The starting design is a 79-residue helical minibinder that lays its third helix across its target, a YbaK/aminoacyl-tRNA synthetase-associated domain-containing protein from Chromobacterium.

Target sequence: MDPAQGAPTFVIDADGKLYALILSAARGHIDFEKLAQVLGVDSANLASRQKAESATGIAIGAMPLIGLDMPYILDAALLRQEHVYGGTGCFNTTAKVSPAELIDANQIKLFYE

Starting binder sequence: SSFDFREFVENFVEQIEEEMEKKDEETKKEVEKMKEEYFEELLKKYDEIGDSDENLQDVLILTALAHLVHALIMEILRQ

Predicted structure:
């Protein structure tokens, strides 16, 4: 099983504003200093479970690849994949989408290198 | 939090077991091996990490891997 197709969606708190980061599972971790640079902010961190769930109404493990009411950031590593797999907003389903669909549906302008 | 990783994986396993009952013996053996190999490893890693706010990033990566395993197995079962 190749983890490069797995695409968790993280809710990021960057100077009090929320962003949705779609990251390649193959990364293993988020470089928050790099993320702060991408966003042009002083600090970026993972939002707490409470803050993420309160802001979205979605359980932290089910955060969807598409449709959160916040700006999305896409891990450029995922562009190598024909399809990626991630959350839908529900526990019992998995989304299969192309990177082009993610960019179009979420109007993505920010990339995590 | 309403999220429970073990419950999440168990739900996927139940779905897979329902679908694999409809398949021939060769397919069932293939899927059983994948199901046990991958989900057992994810649950073991989850038990090692623990479910705390400090470990949230790691738990969410495991959750994404569970999504991936589930989707790949379901693609086999729907062929």

Along that helix, binder L56, Q57 and L60 cover the region around target F10, I30 and I60, while H67 through E75 reach target Y85, T94 and K96. Nearer the binder's N-terminus, F3, F8 and F12 rest against target loops at G61, F91 and N92. All structures here are models, and every effect on binding is an estimate that no experiment has checked. Each design mutates the template, meaning the best binder so far, and is compared with it.

What happens when Q57W and H70D enter the third helix together?

Prediction: The pair is expected to be severely damaging. Tryptophan gives up glutamine's hydrogen bond to the backbone of target I30, although D70 still bonds to target T94. The pose shifts and binder F3 loses its contacts, but neither mutation can be blamed alone.

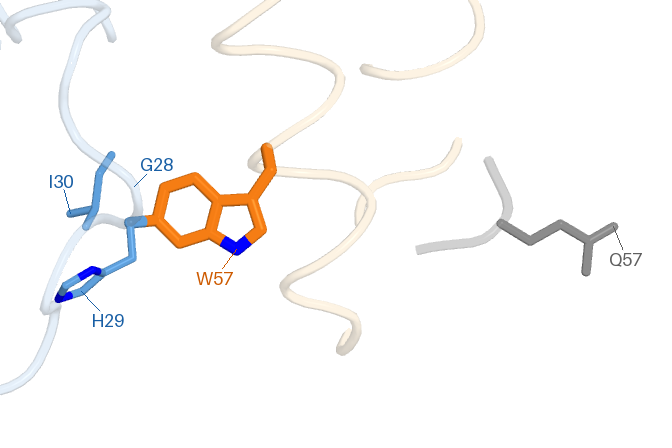
Q57W beside target G28, H29 and I30, with the old binder laid onto the new pose (old side chain gray, new orange, target residues blue). These views use one predicted model apiece and draw its polar contacts as dashes; the text follows the consensus of the predictions, so the two can differ.

How do D53E, in a loop, and L68M, in the third helix, fare?

Prediction: They should be tolerated, with no clear gain, so the template stays. E53 keeps the salt bridge to target R49 and adds a bond to its backbone. M68 still touches target M1, Q5 and Y85, though not G6. Both mutations preserve the original chemistry.

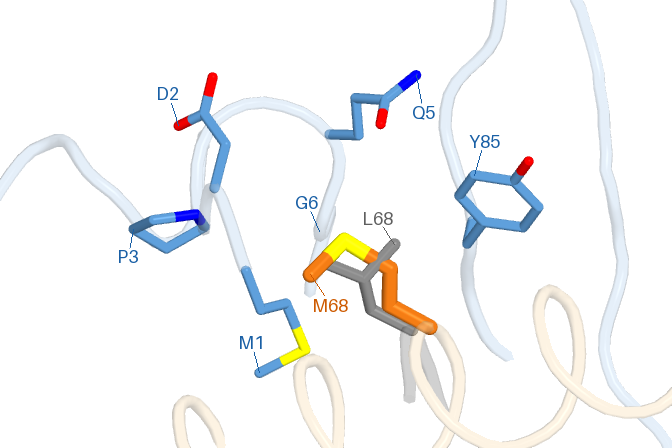
L68M among target M1, Q5, G6 and Y85.

What of F3L and F12Y, near the N-terminus?

Prediction: Together they are predicted to destabilize the complex greatly. Binder F3 lies against target I60, G61 and F91, and binder F12 against target N92, but neither replacement holds a lasting contact. Leucine may lack the reach, and tyrosine's hydroxyl may fit poorly.

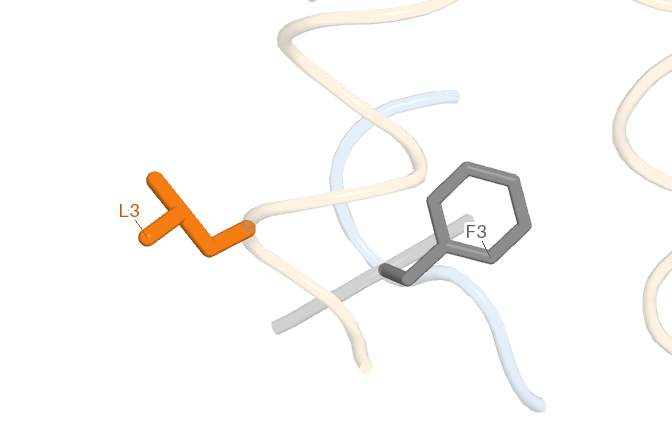
F3L, with the old binder laid onto the new pose and no target residue near enough to draw.

Does a positive charge, Q57R, suit the third helix?

Prediction: It is predicted to be damaging. Arginine still touches target F10 and H29 but, like tryptophan, loses the hydrogen bond to the target's I30 backbone. That bond probably needs a shorter side chain with an oxygen to accept it.

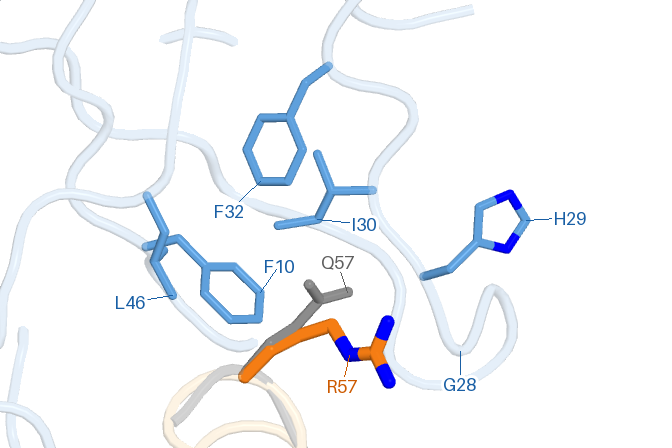
Q57R near target F10, H29 and I30.

What does H67T do further along the helix?

Prediction: The modeled complex tolerates it, and the template is unchanged. Threonine keeps contact with target T94 but gives up histidine's hydrogen bond there and its packing on target G86 and G87. Those interactions appear dispensable.

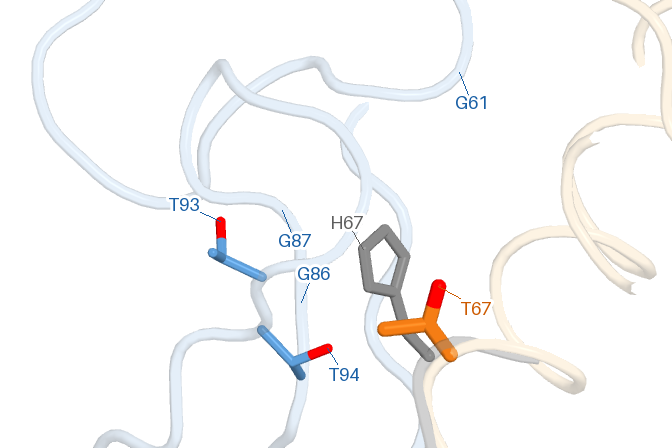
H67T beside target G86, G87 and T94.

Suppose two aromatic rings arrive through S1Y and L56F?

Prediction: The combination is expected to destabilize the complex. Y1 only grazes target E53, to which serine makes a hydrogen bond. F56 keeps target R49 and I60 but loses L46, and binder D53 loses its salt bridge to R49. Either ring could be responsible.

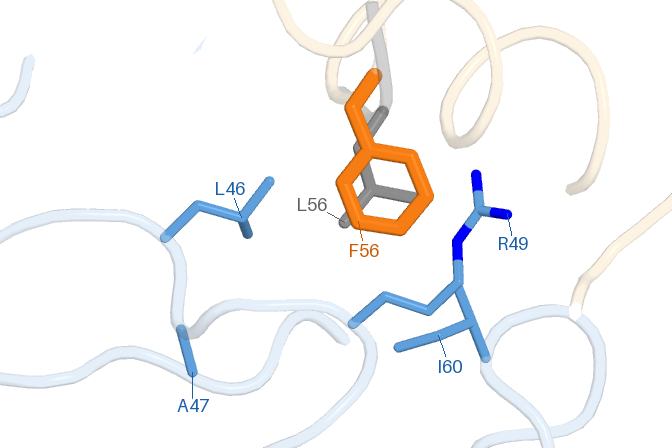
L56F with target L46, R49 and I60.

What follows from F8L in the first helix?

Prediction: This mutation is predicted to be highly damaging. Binder F8 packs against target F91, and with leucine the model finds no reliable binding pose. The meeting of two aromatic rings may be what holds this side in place.

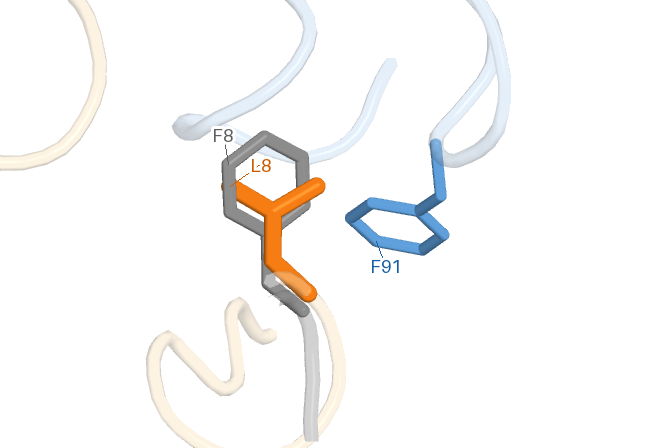
F8L near target F91, with the variant laid onto the earlier design's pose.

How does the N-terminal loop respond to F3Q?

Prediction: Strong destabilization is predicted. Glutamine keeps none of phenylalanine's packing against target I60, G61 and F91, and the binder adopts a different pose. This single mutation suggests that the greasy patch needs a large nonpolar partner.

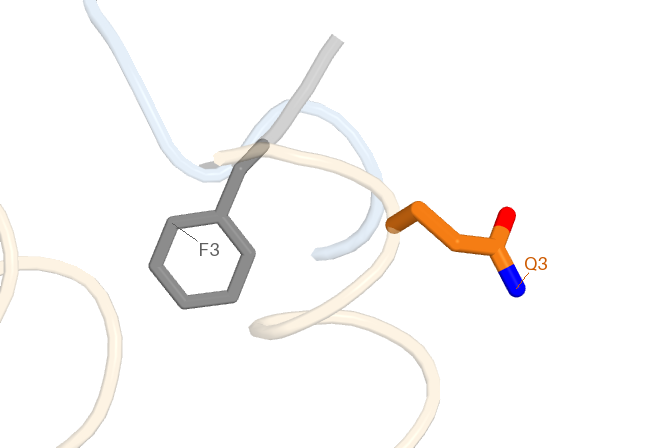
F3Q, with the old binder laid onto the new pose and no target residue within drawing range.

What about A64V, midway along the third helix?

Prediction: It should be tolerated, without displacing the template. Valine extends alanine's contact with target P8 to G6 and A7, while binder L56, I61 and H67 each shed a contact. The gains and losses may simply cancel.

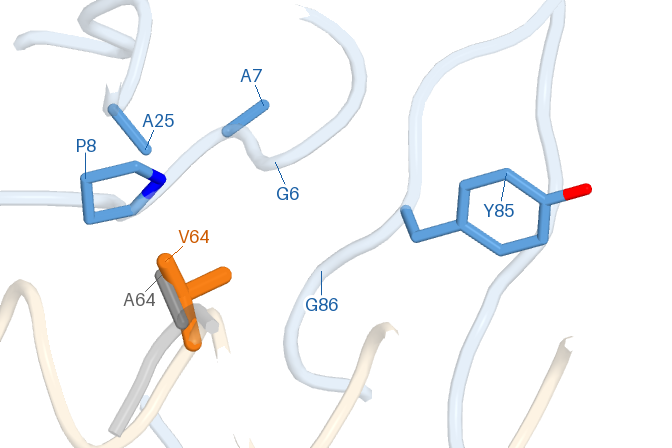
A64V beside target G6, A7 and P8.

Where do S2R and L60F lead?

Prediction: The pair is predicted to be damaging. Binder S2 hardly meets the target, and R2 finds no stable partner. F60 keeps leucine's contacts with target F10 and I60 and adds T9. The ring might crowd the site, but the contacts do not explain the decline.

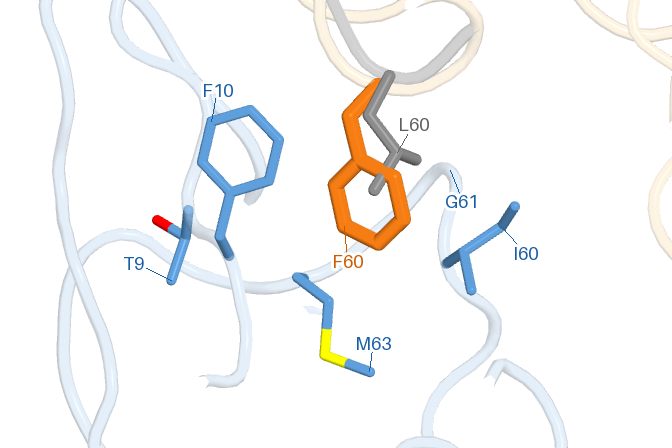
L60F among target T9, F10 and I60.

What does A71L bring toward the helix's far end?

Prediction: It is expected to destabilize the complex severely. Leucine touches target Y85 and T94 just as alanine does, but binder E75 loses its hydrogen bond to Y85. The extra bulk probably props the helix away from the surface.

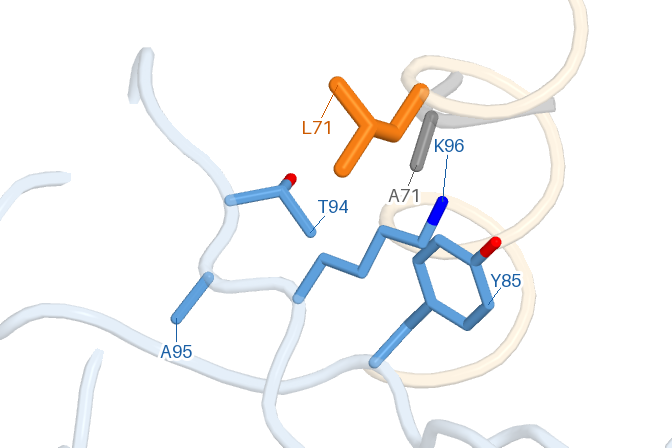
A71L next to target Y85, T94 and K96.

And T63I, in the middle of the same helix?

Prediction: This mutation is predicted to be advantageous, and the design becomes the template. Both side chains pack on target G61, but isoleucine replaces a hydroxyl with hydrocarbon, which plausibly suits a surface where threonine makes no hydrogen bond. Binder L68 also gains target P3, although binder F3 loses two partners.

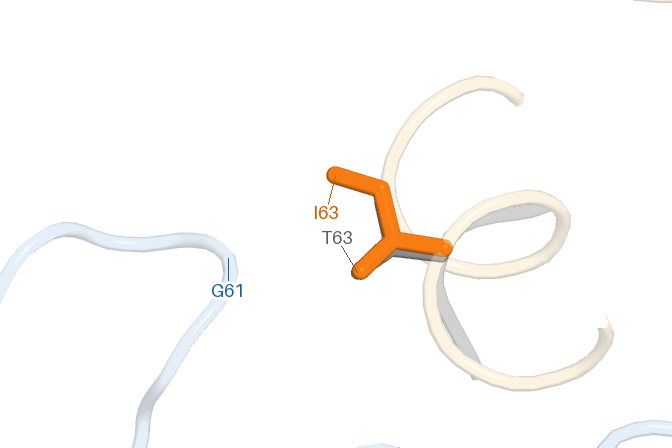
T63I against target G61.

How does a negative charge, Q57E, fare on this template?

Prediction: Glutamate should be tolerated, but with no clear gain it is not kept. It loses target F10 while retaining H29, I30 and the backbone hydrogen bond. Like glutamine, and unlike arginine, it offers an accepting oxygen at the same reach.

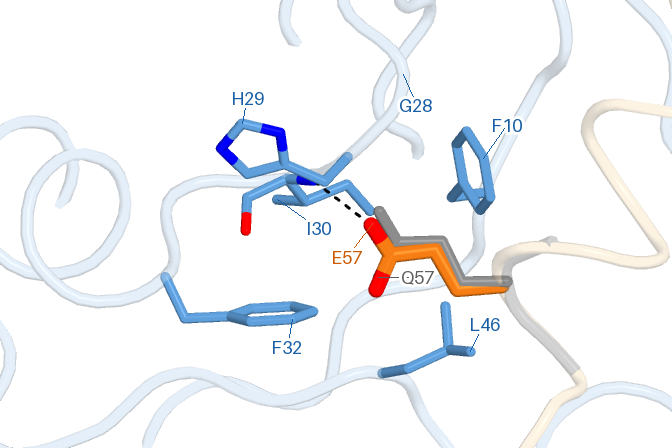
Q57E near target F10, H29 and I30.

What does D53Y do in the loop before the third helix?

Prediction: The modeled effect is damaging. Binder D53 only brushes target R49 in this template, and tyrosine makes no lasting contact. Nearby binder D51 loses its salt bridge to R49, so an acidic loop may help hold that arginine.

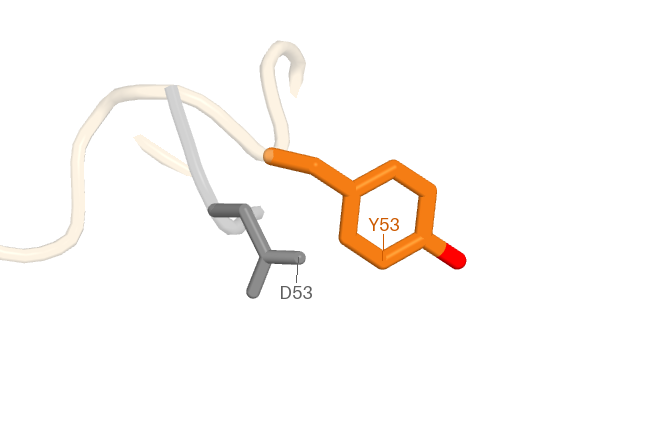
D53Y, with the old binder laid onto the new pose and no target residue close enough to show.

What comes of L72Y and E75K near the C-terminus?

Prediction: They are predicted to destabilize the complex. Both positions let go of target Y85, and the salt bridge from binder E75 to target K96 disappears. Repulsion between lysines is a plausible cause, though tyrosine may share the blame.

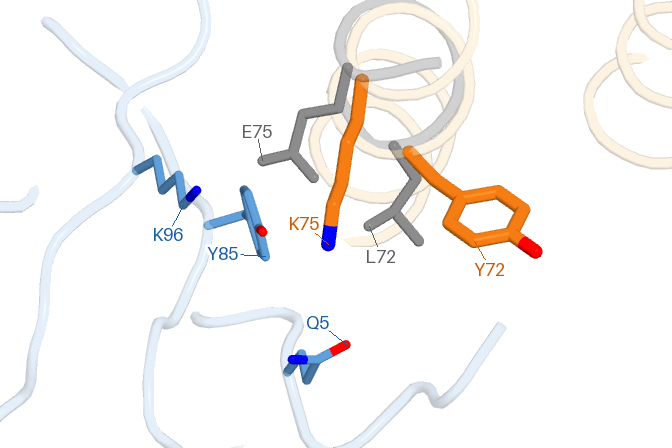
E75K and L72Y with target Q5, Y85 and K96.

How does the third helix take L60M?

Prediction: Methionine is expected to be tolerated, and the template stands. It covers target F10 and I60 as leucine does, presumably because it is similarly sized and nonpolar.

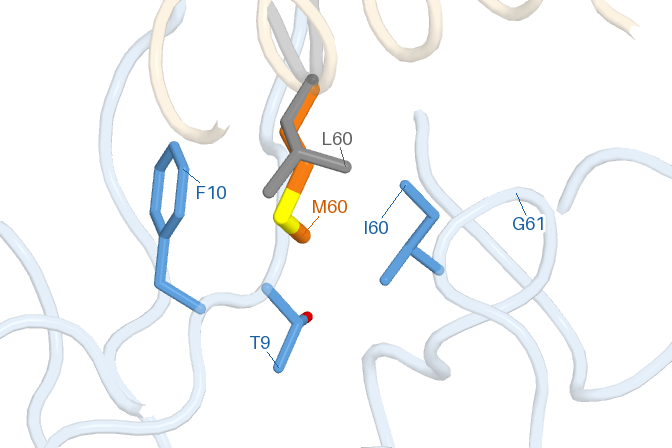
L60M beside target F10 and I60.

What happens with A64G and L72K?

Prediction: The pair is predicted to stabilize the complex, and both mutations join T63I in the template. G64 only skims target P8, which alanine packs against. K72 keeps leucine's contact with target Y85, adds M1 and hydrogen-bonds to Q5. Its long stem and polar tip seem suited to this mixed surface, while glycine may let the helix settle closer, but their contributions cannot be separated.

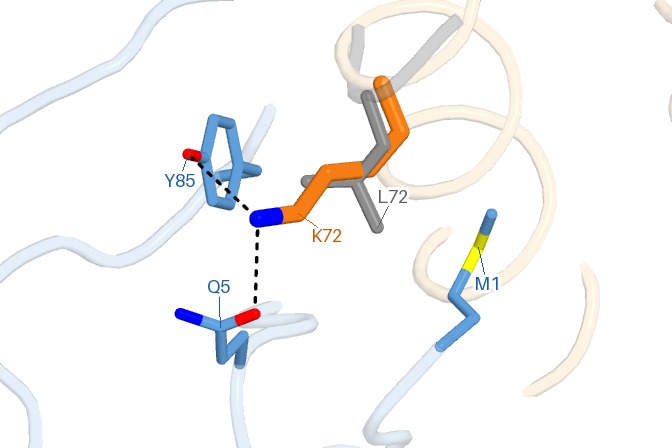
L72K with target M1, Q5 and Y85.

How do F8Y and L60A compare with this template?

Prediction: Together they are expected to be very damaging. Y8 keeps its packing on target G61 and F91 and adds a hydrogen bond to the G61 backbone. However, A60 loses target L46, keeping only F10, and binder F3 loses target F91. Alanine may leave a cavity, or the new hydroxyl may disturb the aromatic cluster.

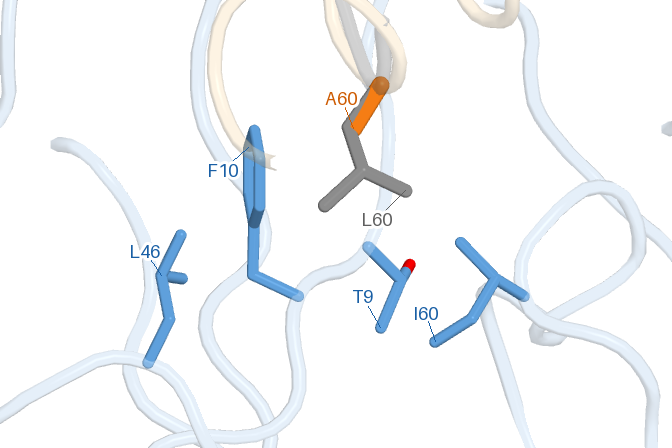
L60A among target F10, L46 and I60.

What if Q57E is paired with A71G?

Prediction: This combination is predicted to be advantageous and becomes the template. E57 keeps the bond to the target's I30 backbone but loses F10 and the bond to G28. G71 scarcely touches target Y85 and T94, where alanine packs, and binder E75 regains packing on Y85. The earlier neutral result for Q57E hints that glycine helps by making room, but A71G is never tested alone.

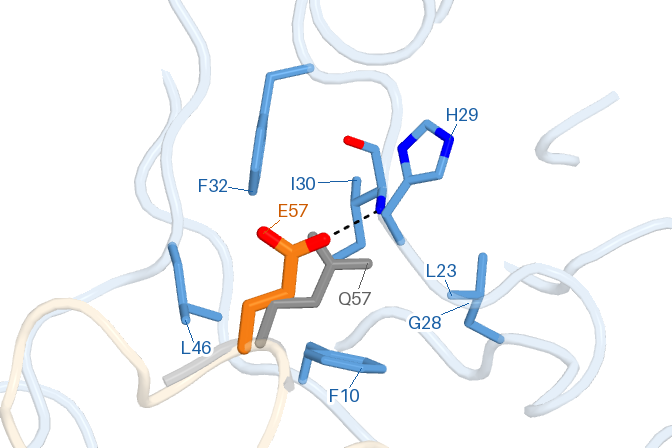
Q57E with target F10, G28, H29 and I30.

This design, carrying Q57E, T63I, A64G, A71G and L72K, is the best overall. It has a confidently modeled interface and is predicted to be far more favorable than the start.

Final binder sequence: SSFDFREFVENFVEQIEEEMEKKDEETKKEVEKMKEEYFEELLKKYDEIGDSDENLEDVLILIGLAHLVHGKIMEILRQ

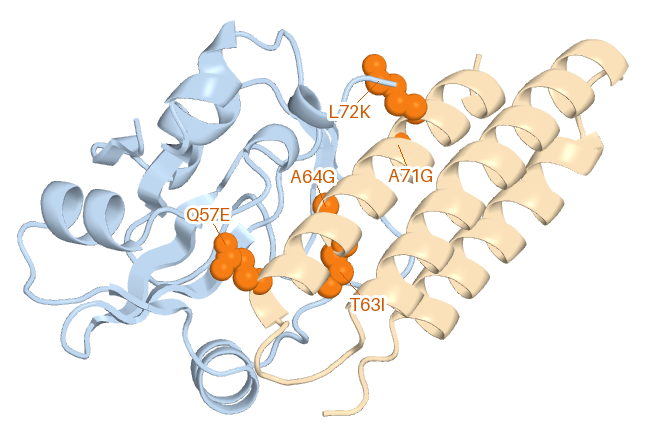
The whole final complex, with the target pale blue, the binder pale orange and side chains that differ from the start as orange spheres.

The predictions favor phenylalanine at binder positions 3 and 8, against target G61 and F91, with isoleucine at 63 also covering G61. They favor leucine or methionine at binder 60, over target F10 and I60, and glutamine or glutamate at 57 to bond with the target's I30 backbone. Binder 71 should stay very small, and the loop facing target R49 acidic. With less certainty, since the evidence comes from paired mutations, they favor glycine at binder 64, lysine at 72 near target Q5, and glutamate at 75 opposite target K96. Binder 67 appears more forgiving. The changes to avoid are removing the rings at 3 or 8, adding bulk at 71, and placing arginine at 57 or tyrosine at 53.